Mutating a nanobody against a bacterial nucleotidyltransferase

The target is a bacterial nucleotidyltransferase: MLDRKRLAEITAQGPRPVFATISGAHLYGFASADSDVDLRGAFLLPAEEMLSIDPPKETIAIEENTDIELDWVAHDLRKFARMMVSHNGYVMEQLFSPLVVVTTPLHEQLIEVGKGCLTRPMVRHYLGFARGRRKRLEEPDATVKHLLYAYRVYLSGIHLMQTGALESNLAALNEAYPLPEVAELIARKRDGAEHMQLRDGDLEVHRKHLDRMEAQLHTAHAESSLPEEPKTAAQLNDLVVGARFES

The starting nanobody, numbered sequentially along its chain: QVQLVESGGGLVQPGGSLRLSCAASGSISDYFVSGWYRQAPGKQRELVAHILTDGITKYADSVKGRFTISRDNAKNTVYLQMNSLKPEDTAVYYCNEDAGYREGSEIVYNEDYESWGQGTQVTVSS

Co-folded model of the target and the binder:
């Protein structure tokens, strides 16, 4: 069980967050007892700091390593927003994560504006990271976690292209796109250690499934009704500028 | 596409220093992983150092304590400061930019955003 109060305390070590959510295996639905906690989000530096002759860094990373590895990685809202309008699945998944540790009224506004930042070219994010995950699977120390990440990325991309909704939880995606082997892998990962190794015979079956999912992602992209550009980029810019000067 | 141009290579005596630069032109994603790799004649290309956007660095064991990677975001430039150079450091040095981010203890890469420079020769000879 994750202690939300303790997680919020690490975010207080830096600039005031606009939001902080949990990403990684916890978001994806296959965390085990020893899984890392990936806190991600945005913060808002005061205007006078941003306008100073030596402004602070726009990205922070703070780690705590006790019984669970915990890291807080966040971006100033201007940088976060630039990524939101750049077909970036990384920040969109953080924004839409339901695993909320810190929230503000601005976070709620970002979610609403962010719905208009989901685009058809985001397929490149999912295809490229899925291929990166598959490359990792060919290394001798590949784990069940690495395989689950590959499935998750393909299915998130397929679901986004087909429905316009961003879903990051693999168990939820498996309900929409059922594959019994994936359900079995999720159960194995939840019961095992973070670095559980793949068995030799497992990978060939999964490669065939992943090949089919890559083809499905290409088809979903071709048929997608998502816009080519963010529809709410101007609204996002106004929100960022307005929030900066109210802080 | 990002174009990467290395500079700063050359001929140096053992014990000397060089500073390599990798200038990027075009748009760079704010979640890029920057790296220096090297390839000696007859050997495979090997990682020398990485730097992530959060400032975390990683070095090959053979260069720890002697080499320092850094990034100047205002100039879109990644540097490799090489001190106490040895003949074994002789190689073509390549810079690399890849879309990627940290997930727990691992770095996740996007295979469609990878960019490489053309390389700069470093020669350490007595």
């Amino acid at each position: 069980m994750l202690d939300r109060k303790r997680l919020a305390e690490i975010t207080a070590q830096g600039p005031r967050p606009v939001f902080a959510t949990i990403s990684g295996a916890h978001l994806y639905g296959f965390a085990s007892a020893d899984s890392d906690v990936d806190l991600r989000g945005a913060f808002l530096l005061p205007a006078e700091e941003m306008l100073s002759i030596d402004p602070p860094k726009e990205t922070i990373a703070i780690e705590e390593n006790t019984d669970i590895e915990l890291d807080w990685v966040a971006h100033d809202l201007r940088k976060f927003a630039r990524m939101m309008v750049s077909h970036n699945g990384y920040v969109m998944e953080q924004l839409f994560s339901p695993l909320v540790v810190v929230t503000t009224p601005l976070h709620e506004q970002l979610i609403e504006v962010g719905k208009g930042c989901l685009t058809r070219p985001m397929v490149r994010h999912y295809l490229g990271f899925a291929r990166g995950r598959r490359k990792r699977l060919e290394e001798p120390d590949a784990t069940v976690k690495h395989l689950l990440y590959a499935y998750r990325v393909y299915l998130s991309g397929i679901h986004l292209m087909q429905t316009g909704a961003l879903e990051s939880n693999l168990a939820a995606l498996n309900e929409a796109y059922p594959l019994p082997e994936v359900a079995e892998l999720i159960a194995r990962k939840r019961d095992g250690a973070e670095h559980m190794q793949l068995r030799d015979g497992d990978l060939e079956v999964h490669r065939k499934h992943l090949d089919r999912m890559e083809a499905q992602l290409h088809t979903a992209h071709a048929e997608s009704s998502l816009p080519e550009e963010p529809k709410t980029a101007a609204q996002l810019n106004d929100l960022v500028v307005g929030a900066r000067f109210e802080s | 596409q990002v174009q990467l141009v290395e500079s700063g290579g050359g001929l140096v005596q053992p014990g000397g220093s060089l500073r390599l630069s990798c200038a990027a032109s075009g748009s760079i994603s704010d979640y890029f992983v920057s790296g220096w790799y090297r390839q000696a004649p007859g050997k495979q290309r090997e990682l020398v150092a990485h730097i992530l956007t959060d400032g975390i660095t990683k070095y090959a064991d053979s260069v720890k304590g002697r080499f320092t990677i850094s990034r100047d975001n205002a100039k879109n430039t990644v540097y490799l400061q090489m001190n106490s150079l040895k003949p074994e450091d002789t190689a073509v040095y390549y810079c690399n930019e890849d879309a990627g981010y940290r997930e727990g203890s691992e770095i996740v890469y996007n295979e469609d955003y990878e960019s490489w420079g053309q390389g700069t020769q470093v020669t350490v000879s007595s």

Every structure here is a prediction, and every verdict on binding is drawn from those models, with nothing measured.

1. Q: The binder's Tyr101, in CDR3, rests against the target's Tyr90 and Phe129. What does Tyr101Phe do? A: The mutation is predicted to be harmless but no help, so the starting design remains the incumbent, the best so far. Phenylalanine touches the same aromatic partners, which suggests that the hydroxyl contributes little.

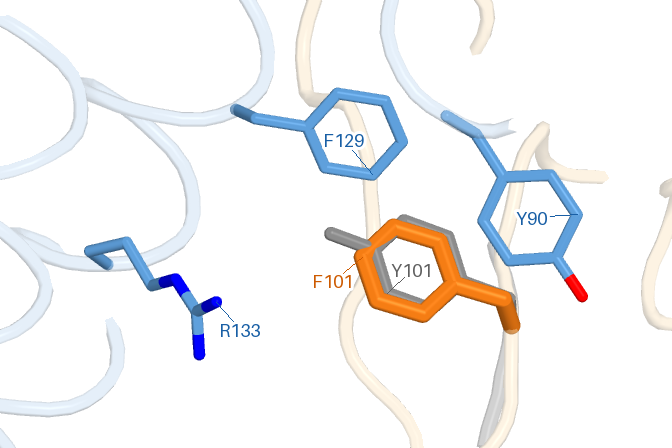
Tyr101Phe beside the target's Tyr90, Phe129 and Arg133, with the old side chain gray, the new one orange and target residues blue. Each close-up shows one of several predicted models, with close polar atoms joined by dashes; the text counts only contacts that most of the models share.

2. Q: Next door, the binder's Gly100 only grazes the target's Phe129. How does Gly100Asp fare? A: This mutant is a far poorer predicted binder and is dropped. No reliable binding position emerges, so there are no new contacts to read. The loop may need glycine's small size or backbone freedom here.

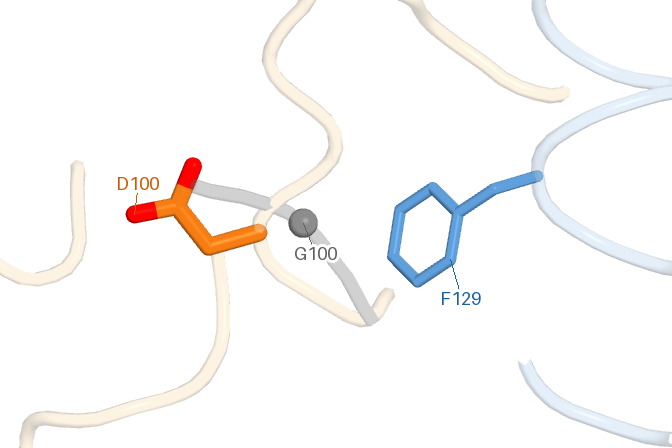
Gly100Asp, overlaid on the incumbent's pose, near the target's Phe129.

3. Q: In CDR2, the binder's Asp54 lies against Ala61 on a strand of the target. What comes of Asp54Glu? A: The mutation is predicted to be helpful, and the mutant becomes the incumbent. Glutamate keeps the charge, adds a methylene and still lies against Ala61. With the partner unchanged, the contacts do not explain the gain.

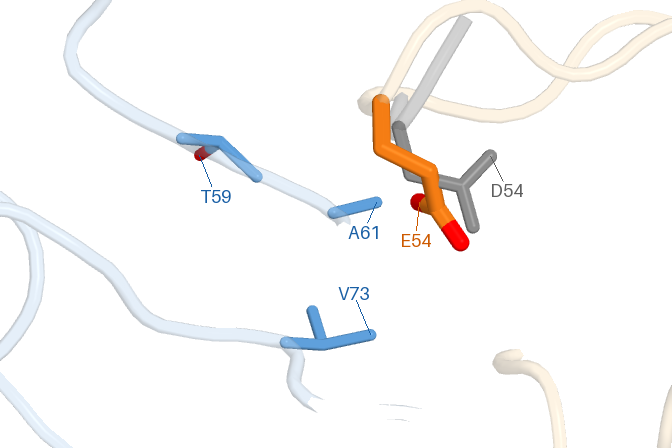
Asp54Glu with the target's Thr59, Ala61 and Val73.

4. Q: The binder's Glu103 hydrogen-bonds to the target's Tyr28, packs against it and Tyr149, and forms a salt bridge with Arg133. Further along CDR3, Tyr109 brushes the target's Gly128, Phe129 and Gly132, while Asn110 bonds to the backbone of His125 and rests on Gly128 and Phe129. The binder's Glu111 bonds backbone to backbone with Gly128, lies against Arg131 and Gly132, and pairs with Lys135. What happens with Glu103Tyr, Tyr109Val, Asn110Phe and Glu111Ser together? A: The set is predicted to be very harmful, and the incumbent stays. The mutant cannot be placed with confidence. Removing acids that face a positively charged helix is a plausible cause, though no single mutation can be blamed.

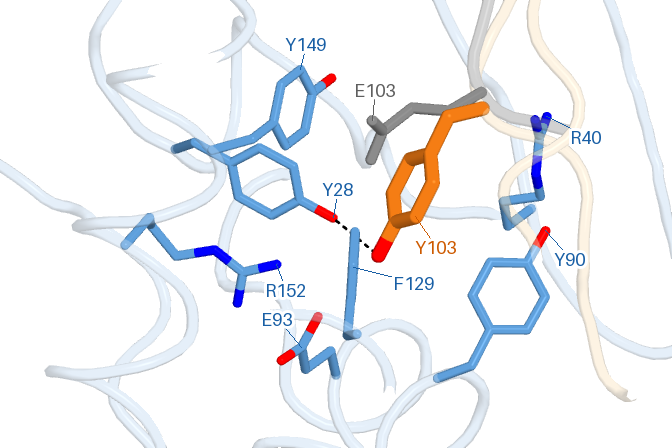
Glu103Tyr among the target's Tyr28, Arg40, Tyr90, Phe129 and Tyr149.

5. Q: The binder's Arg102 forms salt bridges with the target's Glu63 and Asp71 and a backbone hydrogen bond with Arg40, and Gly104 makes a backbone bond with the target's Asp38. The binder's Asn110 sits at His125, Gly128 and Phe129, while its Asp112 pairs with Arg131, touches Gly128 and has a backbone bond with Arg124. What about Arg102Leu, Gly104Phe, Asn110Phe and Asp112Tyr? A: A much poorer predicted binder results, and it is discarded. Its position on the target is uncertain. Greasy side chains cannot replace charge pairs, and a ring may not fit where glycine was, but these effects cannot be separated.

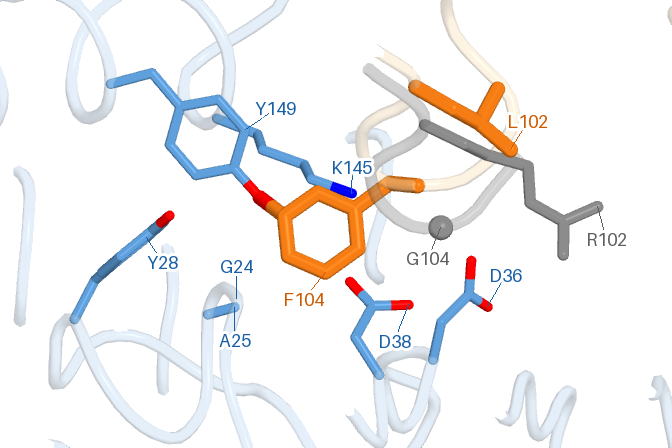
Gly104Phe and Arg102Leu near the target's Tyr28, Asp36, Asp38, Lys145 and Tyr149.

6. Q: The binder's Ala99, early in CDR3, makes only glancing contact with the target's Phe129. What does Ala99Glu bring? A: It gives a better predicted binder, which takes over as incumbent. Glu99 now packs against Phe129, presumably through its methylenes. In CDR1, the binder's Tyr31 gains a hydrogen bond to the target's His75 and contact with Met83 and Val91, although Asp112 loses its backbone bond with the target's Arg124. The benefit may come from snugger packing across both loops more than from the charge.

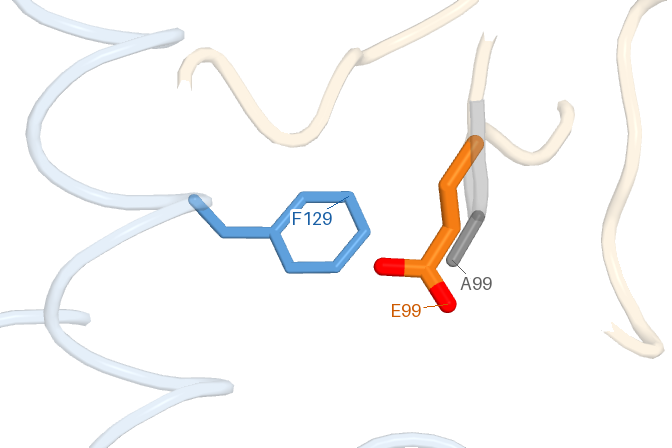
Ala99Glu next to the target's Phe129.

7. Q: The binder's Tyr109 lightly touches the target's Gly128, Phe129 and Gly132. How does Tyr109Val do on its own? A: It is predicted to be severely harmful and is not kept. Valine grazes only Phe129, and CDR1 shifts: the binder's Tyr31 loses the target's His75 and Tyr90, while Asp30 leaves Met83 and nears the target's like-charged Glu58. Tyrosine's own faint contacts hardly explain so large a loss, so it may help hold the loops in shape.

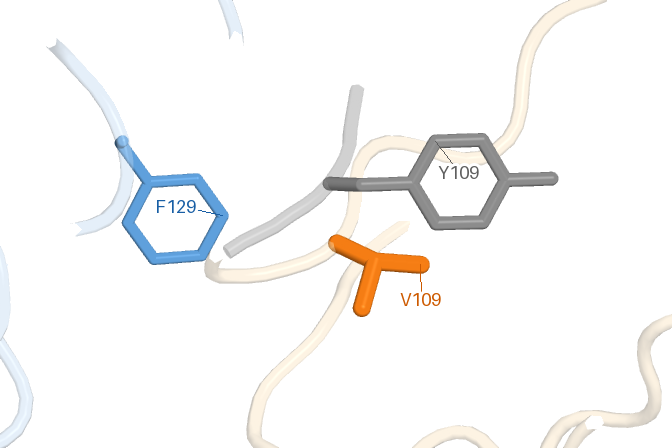
Tyr109Val near the target's Phe129.

8. Q: The binder's Tyr31 bonds to the target's His75 and nestles against Met83, Tyr90 and Val91. In CDR2, Glu54 rests on the target's Ala61, and Ile56 skims Ala61 and Glu63. In CDR3, Glu106 pairs with the target's Arg136 and hydrogen-bonds to His146. What follows from Tyr31Glu, Glu54Arg, Ile56Phe and Glu106Tyr? A: The mutant is a far poorer predicted binder, so the incumbent holds. No dependable complex is found. Putting a charge into a largely hydrophobic patch and removing the partner of Arg136 could each contribute.

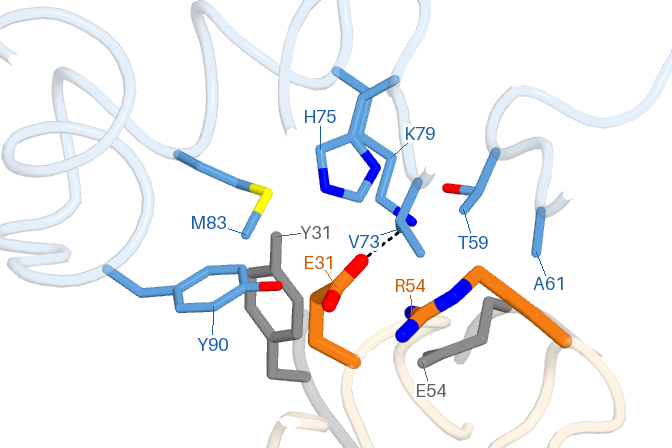
Tyr31Glu and Glu54Arg with the target's Thr59, Ala61, Val73, His75, Met83 and Tyr90.

9. Q: The binder's Tyr31 lies among the target's His75, Met83, Tyr90 and Val91, and its Tyr101 against Tyr90 and Phe129. Its Asn110 rests on Gly128 and Phe129, which its Tyr109 barely reaches. What is the effect of Tyr31Trp, Tyr101Met, Tyr109Val and Asn110Val? A: Together they are predicted to be harmful, and none is retained. Met101 and Val110 keep their predecessors' partners, and Val109 stays marginal. Trp31 moves to the target's Arg82, Met83 and Ser86, perhaps too bulky for the tyrosine's place, while the binder's Glu54 and Glu99 lose their packing. Tyr109Val did more damage alone, so these effects do not seem simply to add.

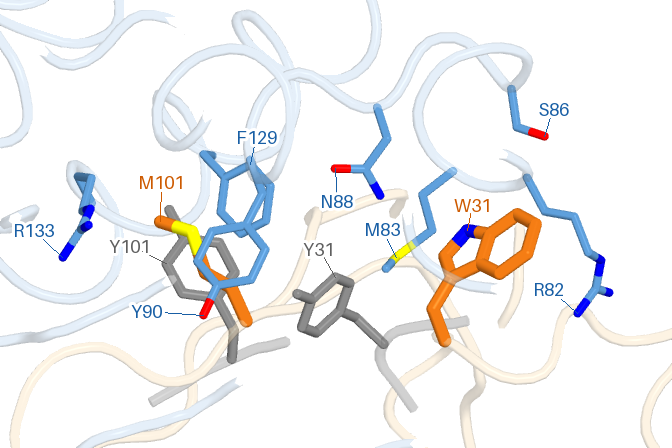
Tyr31Trp and Tyr101Met with the target's Arg82, Met83, Ser86, Tyr90 and Phe129.

10. Q: The binder's Asp30 pairs with the target's Arg82 and touches Met83. Its Gly100 grazes Phe129, its Val108 packs against Phe129 and Arg133, and its Glu111 engages Gly128, Arg131 and Lys135. How do Asp30Trp, Gly100Phe, Val108Glu and Glu111Asp fare? A: The combination is predicted to be very harmful and is set aside. Asp111 preserves the old contacts, and Glu108 gains a salt bridge with Arg133 but leaves Phe129. Phe100 adds no real packing, and Trp30 gives up Arg82, merely brushing the target's Ser86. The binder's Arg102 also loses the target's Glu63 and sits near its positive Arg40. The lost charge pairs probably outweigh the new one.

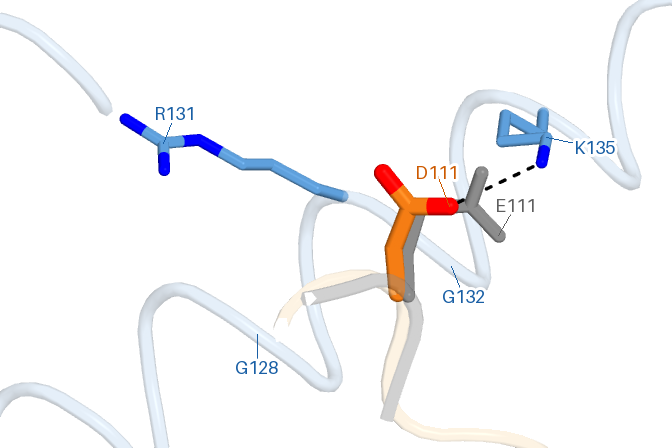
Glu111Asp with the target's Gly128, Arg131, Gly132 and Lys135.

11. Q: In CDR2, the binder's Thr53 scarcely meets the target's Thr59 and Lys79, and Ile56 skims Ala61 and Glu63. In CDR3, Tyr101 rests on the target's Tyr90 and Phe129, and Val108 on Phe129 and Arg133. What do Thr53Asp, Ile56Tyr, Tyr101Phe and Val108Ala do? A: They make a better predicted binder, and all pass into the new incumbent. Asp53 packs against and hydrogen-bonds to Thr59 and forms a salt bridge with Lys79. Tyr56 finds no lasting partner, Phe101 keeps its aromatic neighbors, and Ala108 retains only Phe129. The binder's Tyr31 trades the target's His75 and Val91 for Asn88 and Phe129, and Glu99 comes off Phe129. The acid beside Lys79 is an appealing explanation, but it was never tried alone.

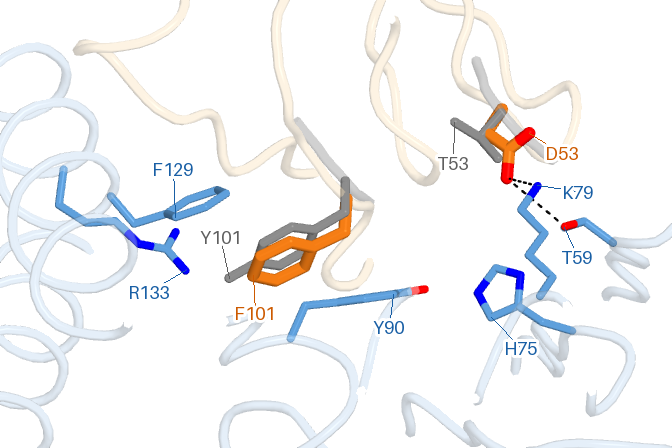
Tyr101Phe and Thr53Asp with the target's Thr59, Lys79, Tyr90 and Phe129.

12. Q: The binder's Tyr109 now brushes the target's Lys135 as well as Gly128, Phe129 and Gly132. What does Tyr109Pro do? A: The mutant is a poorer predicted binder and does not replace the incumbent. Proline keeps the light touches except Lys135, so the contacts explain little. Like valine, it lacks the large ring that may support the loop, and it also constrains the backbone.

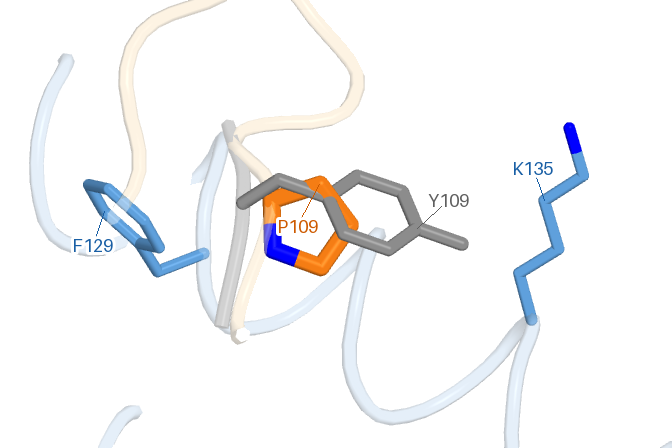
Tyr109Pro near the target's Phe129 and Lys135.

13. Q: The binder's Arg102 pairs with the target's Glu63, lies against Asp71 and has a backbone bond with Arg40. What comes of Arg102Tyr? A: The mutation is predicted to be highly harmful, so arginine stays. Tyrosine keeps only the backbone bond. CDR2 rearranges, with Tyr56 reaching the target's Ala61 and Glu63 while Glu54 leaves Ala61 and Val73. This acidic patch appears to need a positive partner, which neither tyrosine nor the earlier leucine supplies.

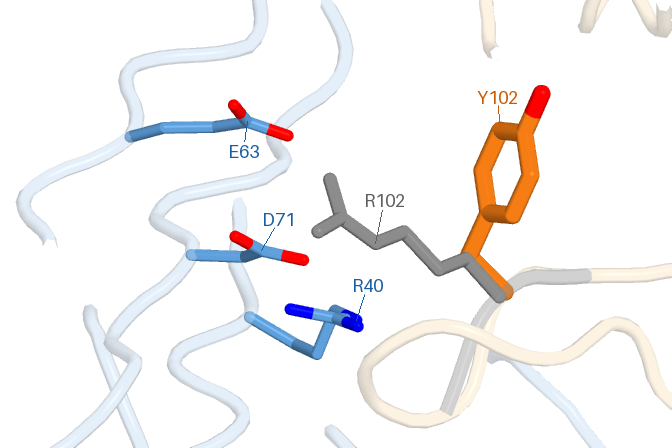
Arg102Tyr with the target's Arg40, Glu63 and Asp71.

14. Q: The binder's Glu54 rests on the target's Ala61 and Val73. How does Glu54Asp, restoring the starting residue, fare? A: It is predicted to be neutral, and the incumbent keeps glutamate. Aspartate touches the same residues. Elsewhere, the binder's Asp53 loses its hydrogen bond to the target's Thr59, and Tyr31 gains one to the target's His125. Glutamate's earlier advantage seems to depend on the surrounding sequence.

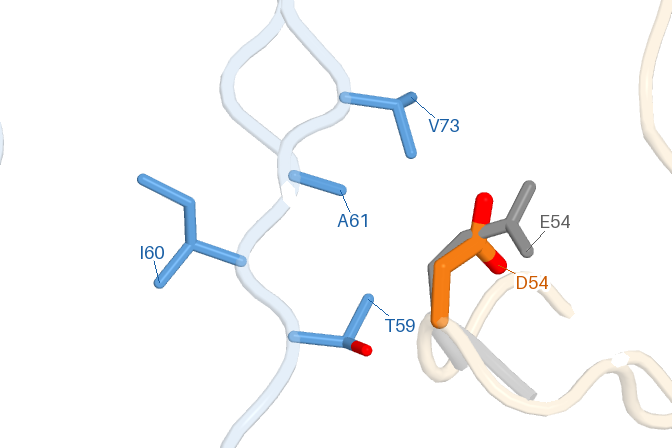
Glu54Asp with the target's Thr59, Ile60, Ala61 and Val73.

15. Q: The binder's Glu106 forms a salt bridge with the target's Arg136 and a hydrogen bond with His146. What happens with Glu106His? A: This is a far poorer predicted binder, and it is rejected. The model cannot settle on a trustworthy complex. Histidine can hydrogen-bond but offers no negative charge, and neither did the earlier tyrosine, so pairing with Arg136 is probably what matters.

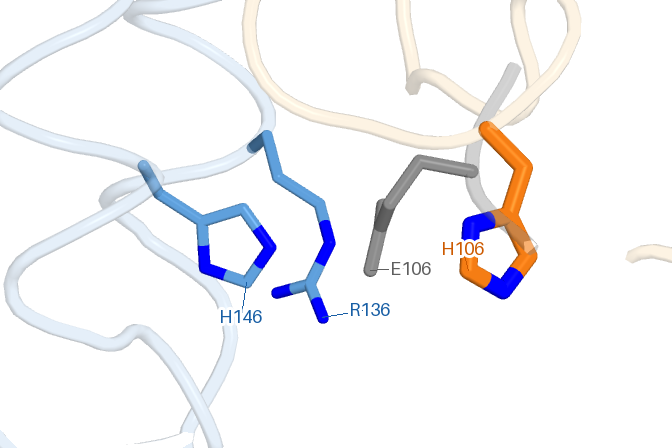
Glu106His, overlaid on the incumbent's pose, with the target's Arg136 and His146.

16. Q: The binder's Tyr31 packs against the target's Met83, Asn88, Tyr90 and Phe129, and its Asp53 holds Thr59 and Lys79. Its Gly104 has a backbone bond with the target's Asp38, and its Tyr113 has no consistent contact. What about Tyr31Thr, Asp53Trp, Gly104Lys and Tyr113Phe? A: The set is predicted to be very harmful, leaving the incumbent in place. No credible binding position is found. A lost ring, a lost salt bridge and crowding where glycine stood are all possible causes.

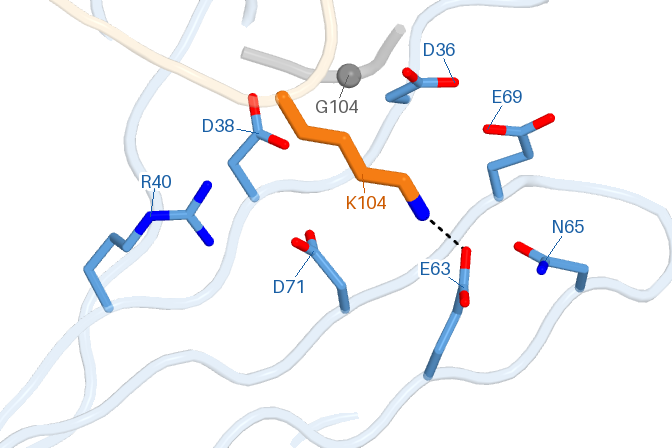
Gly104Lys among the target's Asp36, Asp38, Arg40, Glu63 and Asp71.

The best design overall is the mutant from trial 11, a far better predicted binder than the start, with a confidently modelled interface. It carries Thr53Asp, Asp54Glu, Ile56Tyr, Ala99Glu, Tyr101Phe and Val108Ala: QVQLVESGGGLVQPGGSLRLSCAASGSISDYFVSGWYRQAPGKQRELVAHILDEGYTKYADSVKGRFTISRDNAKNTVYLQMNSLKPEDTAVYYCNEDEGFREGSEIAYNEDYESWGQGTQVTVSS

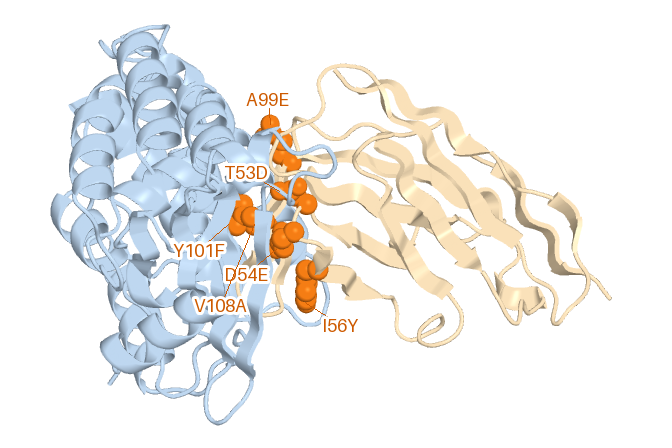
The final complex, with the target pale blue, the binder pale orange and side chains that differ from the start as orange spheres.

The predictions favor a binder that matches this target's charges, chiefly through CDR3. The clearest needs are arginine at binder position 102, facing the target's Glu63 and Asp71, and glutamate at 106, facing Arg136 and His146. Acids at binder positions 30, 53, 103, 111 and 112 meet the target's Arg82, Lys79, Arg133, Lys135 and Arg131, respectively, though these were changed only in groups. Either acid serves at 54 in the final design.

Around the target's Tyr90 and Phe129, the models favor tyrosine at binder position 31 and tyrosine or phenylalanine at 101, with Ala108 and Asn110 also lying against Phe129. They also favor keeping the binder's Gly100, Gly104 and Tyr109, which may serve the loop's fit and shape. The changes to avoid are trading paired charges for bulky neutral side chains, enlarging those glycines, and assuming that a residue with little target contact is free to change.